# Nanobody design review: GxxExxY protein from Candidatus Uhrbacteria

Target sequence: MEELSNKADLSYEVVGACFEAYNEVGFGHREKIYYKAIAICLEKRGLTFIQQKRIPVFCHGKKVGDYLVDFLIGDQIILELKVGERFKLNDYKQLKSYLVSFNKPLGLLVRFGEDGVTYTRILPPIQTTPNS

Starting nanobody, numbered sequentially along the chain: QVQLQESGGGLVQAGGSLRLSCAASGNSIRGYDVGWYRQAPGKERELVAGIDRFDVTDYADSVKGRFTISRDNAKNTVYLQMNSLKPEDTAVYYCAVYGEYRGKKPRPLDYWGQGTQVTVSS

Predicted starting complex, target first:
């Protein structure tokens, strides 16, 4: 039985949705416009997602705060969007921590700039030796 | 586009050392995360060492303390120093880079080398 890689296919569809949103709307809009445009393009592709997903943080069982992720897509990919700004070290660290907190296998940092779409993928930390 | 060429593999006795190189061409790898993977016959490819674009390193437990990944951006090259080699380290070793892509059309997220054989005899 041949199996398609669902993770690789999903990642390409998500990136495709981001490029479609950028190309349809063009550069020069506020970030909120692009969040909505990406959501429309994800829906058009039949992808499920949650916007503004909260990640609760606890200390001894008591909630001390939340982080908000831009998109959680297909229960597998965390996407973070920036408009105009270059990615900073904290953007990478934050997305890595989200991947750990949600136990997700892949993150995407996407930037919409005047020159086009910039994107990169973020992997979670290398896990300890797996049980085998 | 980035093209990768691994070198430095070979046959070595257990307890010995090898230094693998991954030379990149076509574009700078300065903004890239780099991983060293290995694949032994009949096994799945596994990530053993990584260095991100901010030079933060990470290692699989099986190689921690024995392997050291490093980057030389001026030479556009990533290295894997492998010490205290064991027969279990025998595999084809691949480097892979995961960079930023910029443009109007999507492209693949990763680039891979062809691999270099490491064989550790007892």
């Amino acid at each position: 039985m041949e199996e398609l890689s669902n993770k690789a296919d999903l990642s390409y569809e998500v990136v495709g949705a981001c490029f479609e949103a950028y190309n349809e709307v063009g550069f020069g809009h506020r970030e909120k416009i692009y969040y909505k445009a990406i959501a429309i393009c994800l829906e058009k592709r039949g992808l499920t997602f949650i916007q503004q997903k909260r990640i609760p943080v606890f200390c001894h069982g008591k909630k001390v705060g939340d982080y908000l992720v831009d998109f959680l897509i297909g229960d597998q990919i965390i996407l973070e969007l920036k408009v105009g700004e270059r990615f900073k070290l904290n953007d990478y660290k934050q997305l890595k921590s989200y991947l750990v907190s949600f136990n997700k296998p892949l993150g995407l940092l996407v930037r919409f700039g005047e020159d086009g779409v910039t994107y990169t993928r973020i992997l979670p930390p290398i896990q300890t030796t797996p049980n085998s | 586009q980035v093209q990768l060429q691994e070198s430095g593999g070979g046959l070595v006795q257990a307890g010995g050392s090898l230094r693998l190189s991954c030379a990149a061409s076509g574009n700078s790898i300065r903004g890239y995360d780099v991983g060293w993977y290995r694949q032994a016959p009949g096994k799945e490819r596994e990530l053993v060492a990584g260095i991100d674009r901010f030079d933060v390193t990470d290692y699989a437990d099986s190689v921690k303390g024995r392997f050291t990944i490093s980057r030389d951006n001026a030479k556009n090259t990533v290295y894997l120093q492998m010490n205290s080699l064991k027969p279990e380290d025998t595999a084809v070793y691949y480097c892979a880079v995961y960079g930023e892509y910029r443009g109007k059309k999507p492209r693949p997220l990763d680039y891979w080398g062809q691999g270099t054989q490491v064989t550790v005899s007892s």

All structures and binding effects described here are computed, not measured.

## The CDR loops, from target Phe19 to Ile126

Mutating binder phenylalanine 54 to arginine and proline 106 to tyrosine yields a variant predicted to grip the target less firmly than the starting design. Phe54 in CDR2 rests against target Leu89 and Tyr92, and Pro106 in CDR3 against target Phe19. A charge at one hydrophobic patch or extra bulk at the other could be responsible, but the variant has no reliable bound structure to inspect.

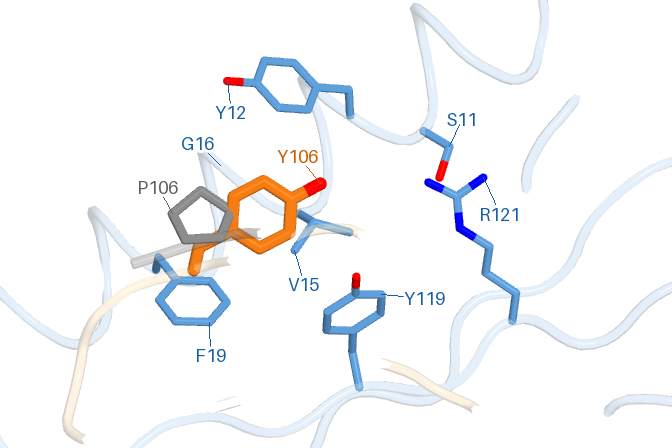
Proline 106 to tyrosine near target Val15 and Phe19, with the old side chain gray, the new one orange and target residues blue. Only one of the repeated predictions is pictured each time, with dashes for its possible hydrogen bonds; a bond that most other predictions lack is treated as absent in the text.

In the predictions, changing binder tyrosine 59 to serine and tyrosine 101 to asparagine appears to compromise binding. Tyr59 only grazes target Ile126, whereas Tyr101 in CDR3 lies against target Phe19 and Tyr119 and pairs its backbone with the latter. The new contacts are uncertain, but asparagine plausibly cannot replace that aromatic packing.

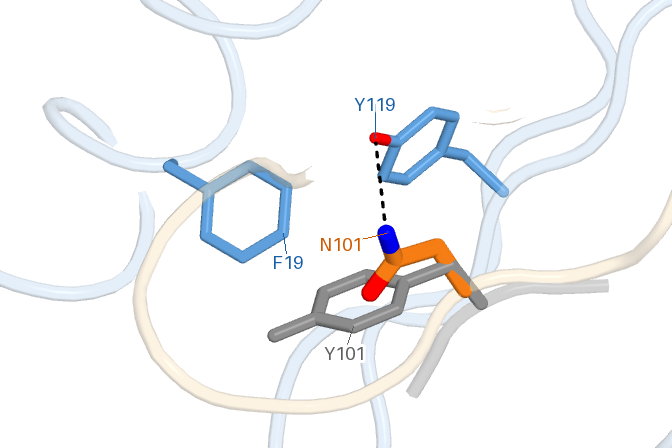
Tyrosine 101 to asparagine beside target Phe19 and Tyr119.

With aspartate 58 to serine and tyrosine 101 to phenylalanine, predicted binding trails that of the starting design. Binder Asp58 in CDR2 touches target Ile126 and hydrogen-bonds to its backbone. Serine can also hydrogen-bond, and phenylalanine retains a ring for target Phe19 and Tyr119. With no dependable model of this complex, the decline is unexplained.

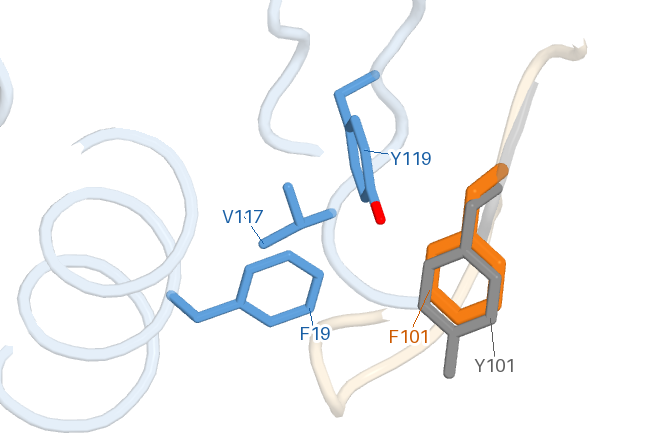
Tyrosine 101 to phenylalanine among target Phe19, Val117 and Tyr119.

Carrying tyrosine 98 to leucine and glycine 99 to aspartate, the nanobody is expected to be a weaker binder. In the original CDR3, Tyr98 leans on target Arg121 and the Gly99 backbone bonds to target Thr120. Such a close approach may leave little room for aspartate, although the variant's placement is uncertain and either mutation could be at fault.

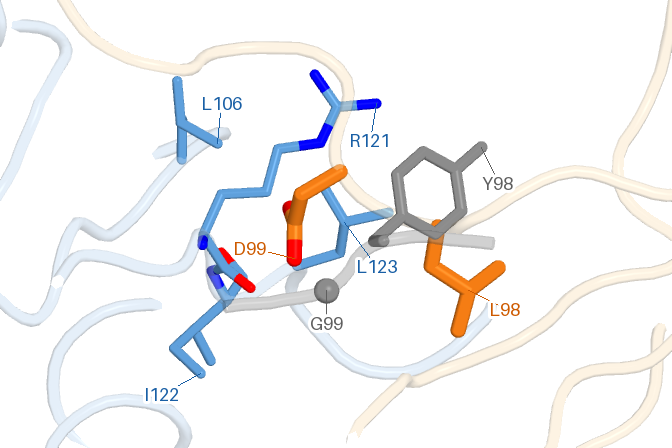
Tyrosine 98 to leucine and glycine 99 to aspartate, overlaid on the earlier pose near target Arg121 and Leu123.

The binder is altered by aspartate 33 to glutamate and tyrosine 59 to phenylalanine, and its predicted grip loosens. Asp33 in CDR1 only brushes target Arg121, as Tyr59 in CDR2 does target Ile126. These marginal contacts do not explain why such conservative mutations leave no convincing bound arrangement.

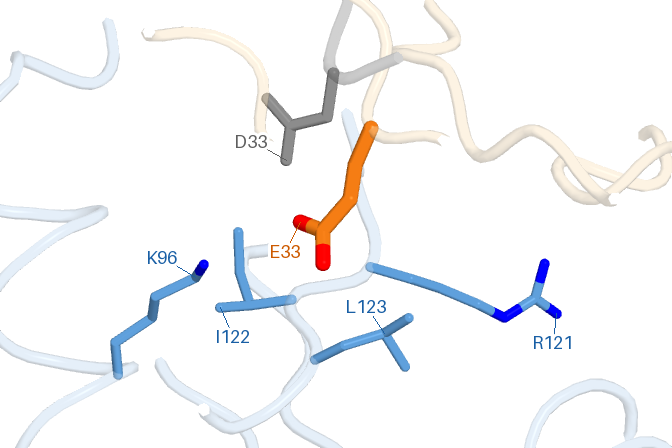
Aspartate 33 to glutamate near target Lys96, Arg121 and Leu123.

With phenylalanine 54 to leucine and glycine 103 to serine, computed binding is diminished. Leucine offers less flat surface to target Leu89 and Tyr92. Binder Gly103 in CDR3 pairs backbone to backbone with target Val117, a geometry that an added side chain might strain. Both explanations are inferences, since the variant cannot be placed reliably.

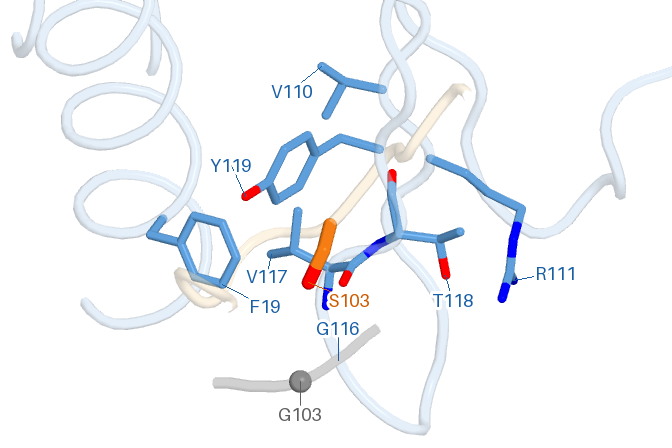
Glycine 103 to serine, overlaid on the earlier pose near target Gly116, Val117 and Thr118.

Mutating phenylalanine 54 to valine and tyrosine 98 to aspartate yields a binder predicted to hold the target less firmly. The variant removes the rings that meet target Leu89, Tyr92 and Arg121, and its binding mode is unresolved. Aspartate could in principle pair with that arginine, but any such attraction seems insufficient to offset the lost packing.

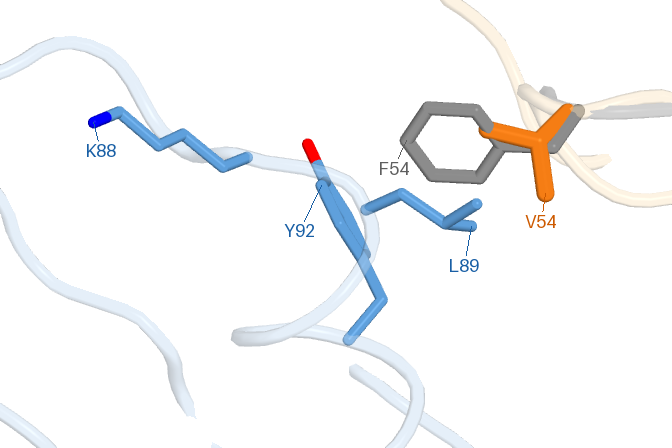
Phenylalanine 54 to valine, overlaid on the earlier pose beside target Leu89 and Tyr92.

By computation, combining aspartate 55 to glycine, tyrosine 98 to phenylalanine and leucine 109 to tyrosine appears to impair binding. Binder Asp55 in CDR2 has no steady partner, while Tyr98 meets target Arg121 and Leu109 in CDR3 covers target Tyr119 and Arg121. No trustworthy structure emerges to separate the effects of loop flexibility, a lost hydroxyl and added bulk. The starting nanobody remains the best design so far.

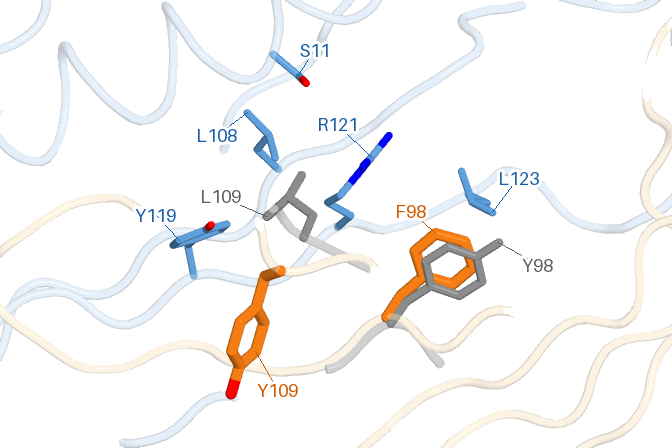
Tyrosine 98 to phenylalanine and leucine 109 to tyrosine near target Tyr119 and Arg121.

## CDR3 near target Asn23 and Asp115

For lysine 104 to glycine with lysine 105 to proline, modelled binding falls behind that of the starting design. Binder Lys104 bonds to target Asn23 through its backbone, and Lys105 skims target Phe19. Glycine and proline both alter backbone preferences and may reshape this turn, though the resulting contacts are unknown.

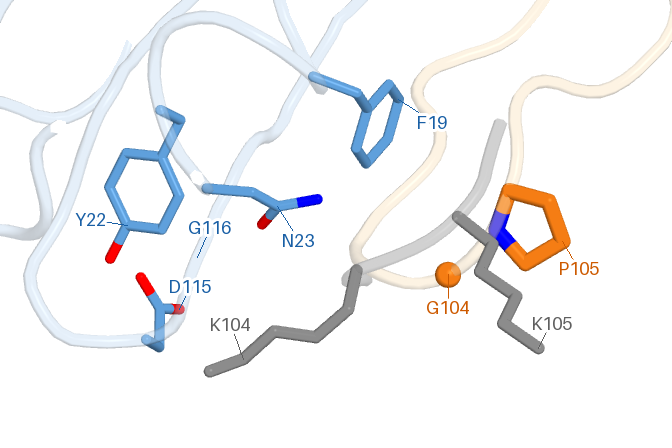
Lysine 104 to glycine and lysine 105 to proline near target Phe19 and Asn23.

Carrying tyrosine 98 to tryptophan and arginine 102 to glutamine, the nanobody is expected to be a stronger binder than the starting design. Binder Trp98 settles against target Leu123, whereas the tyrosine met target Arg121. Binder Arg102 forms a salt bridge with target Asp115 and a hydrogen bond to Thr118, but sits near the like charge of target Arg111. Glutamine hydrogen-bonds to Asp115 and lies against Thr118 without that repulsion.

Charge relief, the larger ring or both may account for the gain. It comes despite binder Asp52 losing its salt bridge to target Lys96 and binder Asp61 its packing with target Thr128. Both mutations are carried forward.

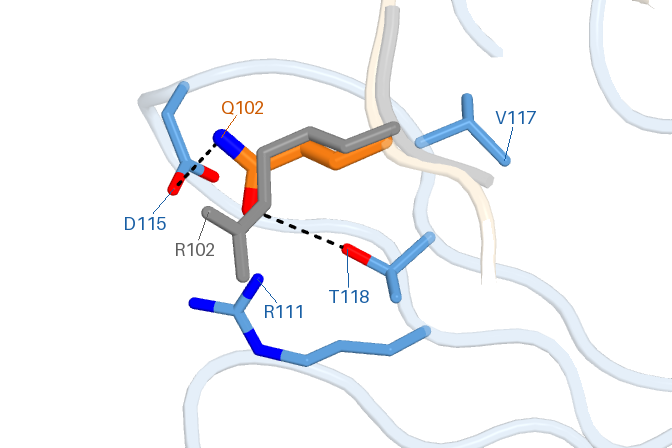
Arginine 102 to glutamine among target Arg111, Asp115 and Thr118.

## The target strand and loop from Tyr119 to Ile126

The binder is altered by glycine 50 to leucine and aspartate 58 to serine, and its predicted grip tightens greatly over the best design so far. Gly50 in CDR2 hardly reaches target Ile126, but leucine supplies a hydrophobic side chain against it. Binder Ser58 keeps the bond to the Ile126 backbone and extends its packing to target Pro125.

Elsewhere, binder Asp52 and Asp61 recover their lost contacts, and binder Arg53 trades its hydrogen bond to target Tyr92 for one to the Arg121 backbone. Filling the space beside Ile126 is a plausible cause, especially as Ser58 also appears in an earlier losing variant, but neither mutation is tested alone. Both are kept.

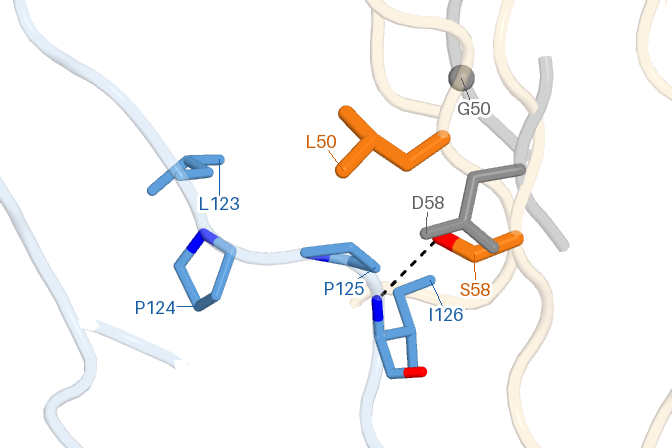
Glycine 50 to leucine and aspartate 58 to serine beside target Pro125 and Ile126.

With aspartate 33 to glycine and arginine 107 to lysine, predicted binding is reduced. Binder position 33 loses its faint contact with target Arg121 and Leu123, while position 107 in CDR3 retains its backbone bond to target Tyr119. The cost may be indirect: binder Arg53 loses its hydrogen bonds to target Thr120 and Arg121, even as binder Leu109 gains packing with target Ser11 and Val15. The variant is dropped.

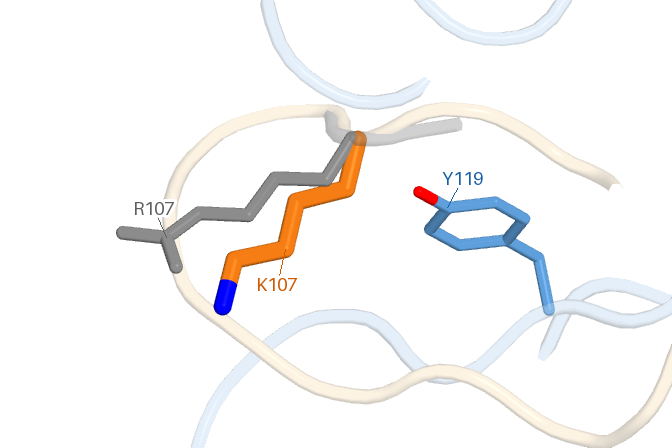
Arginine 107 to lysine beside target Tyr119.

## CDR3, the target's N-terminal region and the adjoining strand

Mutating lysine 104 to arginine, leucine 109 to tyrosine and aspartate 110 to tyrosine yields a binder predicted to grip more firmly than the best design so far. Binder Arg104 keeps the backbone bond to target Asn23 and adds a hydrogen bond to the backbone of target Glu114. Binder Tyr109 only skims target Tyr119 and Arg121.

Binder Tyr110 gives up aspartate's salt bridge with target Arg121, but nestles among target Glu3, Leu4, Tyr12 and Arg121, hydrogen-bonding to Glu3 and Tyr12. Binder Trp98 and framework Tyr37 also engage target Leu4. Recruiting the target's N-terminus may thus outweigh the lost charge pair. All three mutations are carried forward.

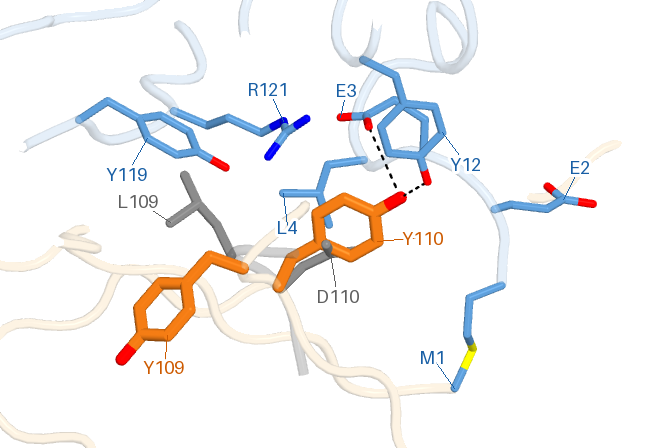
Leucine 109 to tyrosine and aspartate 110 to tyrosine near target Glu3, Leu4, Tyr12 and Arg121.

In the predictions, changing proline 108 to alanine and tyrosine 109 to alanine appears to compromise binding severely. Binder Pro108 rests on target Tyr12, and its backbone bonds to target Tyr119 and Arg121. Since binder Tyr109 makes little contact, losing proline's packing and rigidity is an attractive explanation, but there is no secure structure or single mutation to confirm it. Neither change is kept.

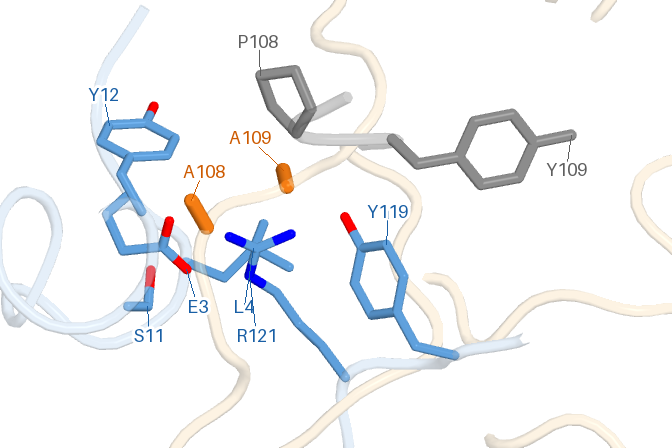
Proline 108 to alanine and tyrosine 109 to alanine, overlaid on the earlier pose near target Tyr12, Tyr119 and Arg121.

With glycine 103 to aspartate, arginine 104 to tyrosine and tyrosine 109 to glutamine, computed binding falls far behind the best design so far. Aspartate may crowd the backbone pairing with target Val117, and tyrosine may forfeit arginine's bond to target Glu114, while binder position 109 has little contact to lose. As in the earlier variant replacing binder Gly103, no clear binding mode emerges, and the mutations are discarded.

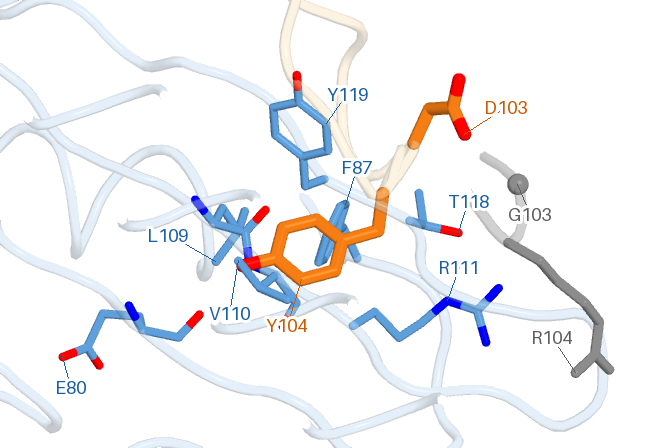
Glycine 103 to aspartate and arginine 104 to tyrosine, overlaid on the earlier pose near target Phe87, Arg111 and Thr118.

Carrying tyrosine 101 to glycine, arginine 104 to lysine and tyrosine 110 to aspartate, the nanobody is expected to be a much weaker binder. Binder Gly101 still pairs with the backbone of target Tyr119, but the ring packing against it and Phe19 is gone. Binder Lys104 lacks the bond to target Glu114.

Binder Asp110 restores the salt bridge with target Arg121, and binder Tyr109 packs more closely, yet binder positions 37, 98 and 110 all release the target's N-terminus. Backbone bonds and a charge pair apparently cannot make up for these combined losses. The variant is set aside.

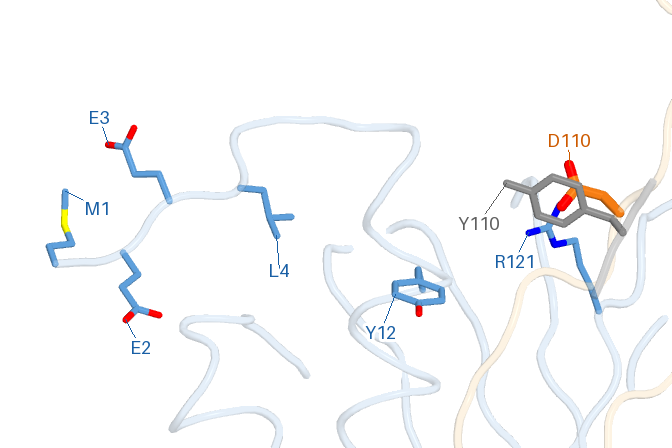
Tyrosine 110 to aspartate near target Glu3, Leu4, Tyr12 and Arg121.

## CDR2 at target Tyr92 and Lys96

The binder is altered by aspartate 52 to asparagine and arginine 53 to leucine, and its predicted grip loosens sharply. Binder Asp52 forms a salt bridge with target Lys96, while Arg53 lies against target Tyr92 and hydrogen-bonds to Thr120 and the Arg121 backbone. Asparagine lacks the charge and leucine the side-chain donors, which probably dismantles this polar network, although the new complex is too uncertain to show it. Neither mutation is retained.

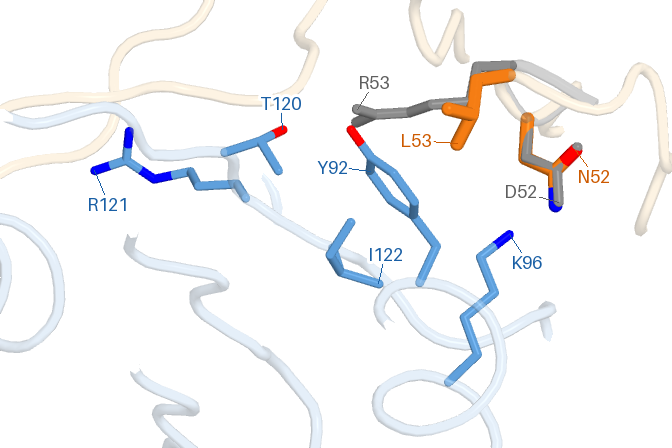
Aspartate 52 to asparagine and arginine 53 to leucine, overlaid on the earlier pose near target Tyr92, Lys96 and Thr120.

## The whole interface

The best design overall is: QVQLQESGGGLVQAGGSLRLSCAASGNSIRGYDVGWYRQAPGKERELVALIDRFDVTSYADSVKGRFTISRDNAKNTVYLQMNSLKPEDTAVYYCAVWGEYQGRKPRPYYYWGQGTQVTVSS

It differs from the start at Leu50, Ser58, Trp98, Gln102, Arg104, Tyr109 and Tyr110. Its predicted binding is far better, and its interface is modelled with confidence.

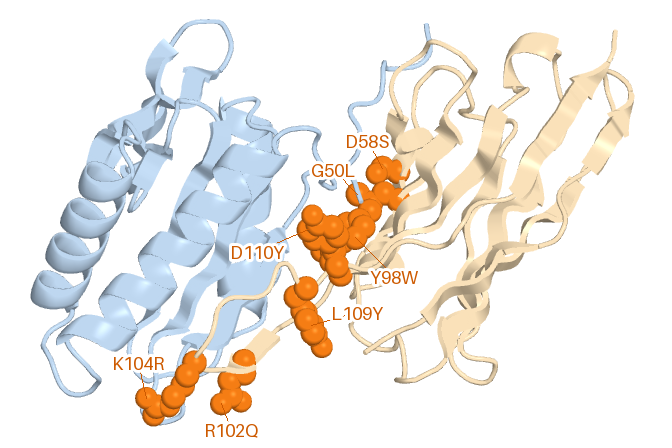
The final complex, with the target pale blue, the binder pale orange and the side chains that differ from the start as orange spheres.

The predictions favor a CDR3 that follows the target strand from Val117 to Arg121, making backbone bonds through binder Gly99, Tyr101, Gly103, Arg107 and Pro108. Around it they favor aromatic side chains: Tyr101 against target Phe19 and Tyr119, Trp98 against target Leu4 and Leu123, and Tyr110 against target Glu3, Leu4 and Tyr12. Neutral, polar Gln102 suits the mixed charges of target Arg111 and Asp115, and the long donor Arg104 reaches target Glu114.

In CDR2, they favor hydrophobic Leu50 and small, polar Ser58 around target Ile126, acidic Asp52 opposite target Lys96, Arg53 bonding to the target strand, and aromatic Phe54 against target Leu89 and Tyr92.

Because every variant combines mutations, these preferences for individual positions remain inferences. The predictions argue against adding side chains at binder Gly99 or Gly103, removing the rings at 54, 98, 101 or 110, replacing Pro108, and neutralizing Asp52 and Arg53 together.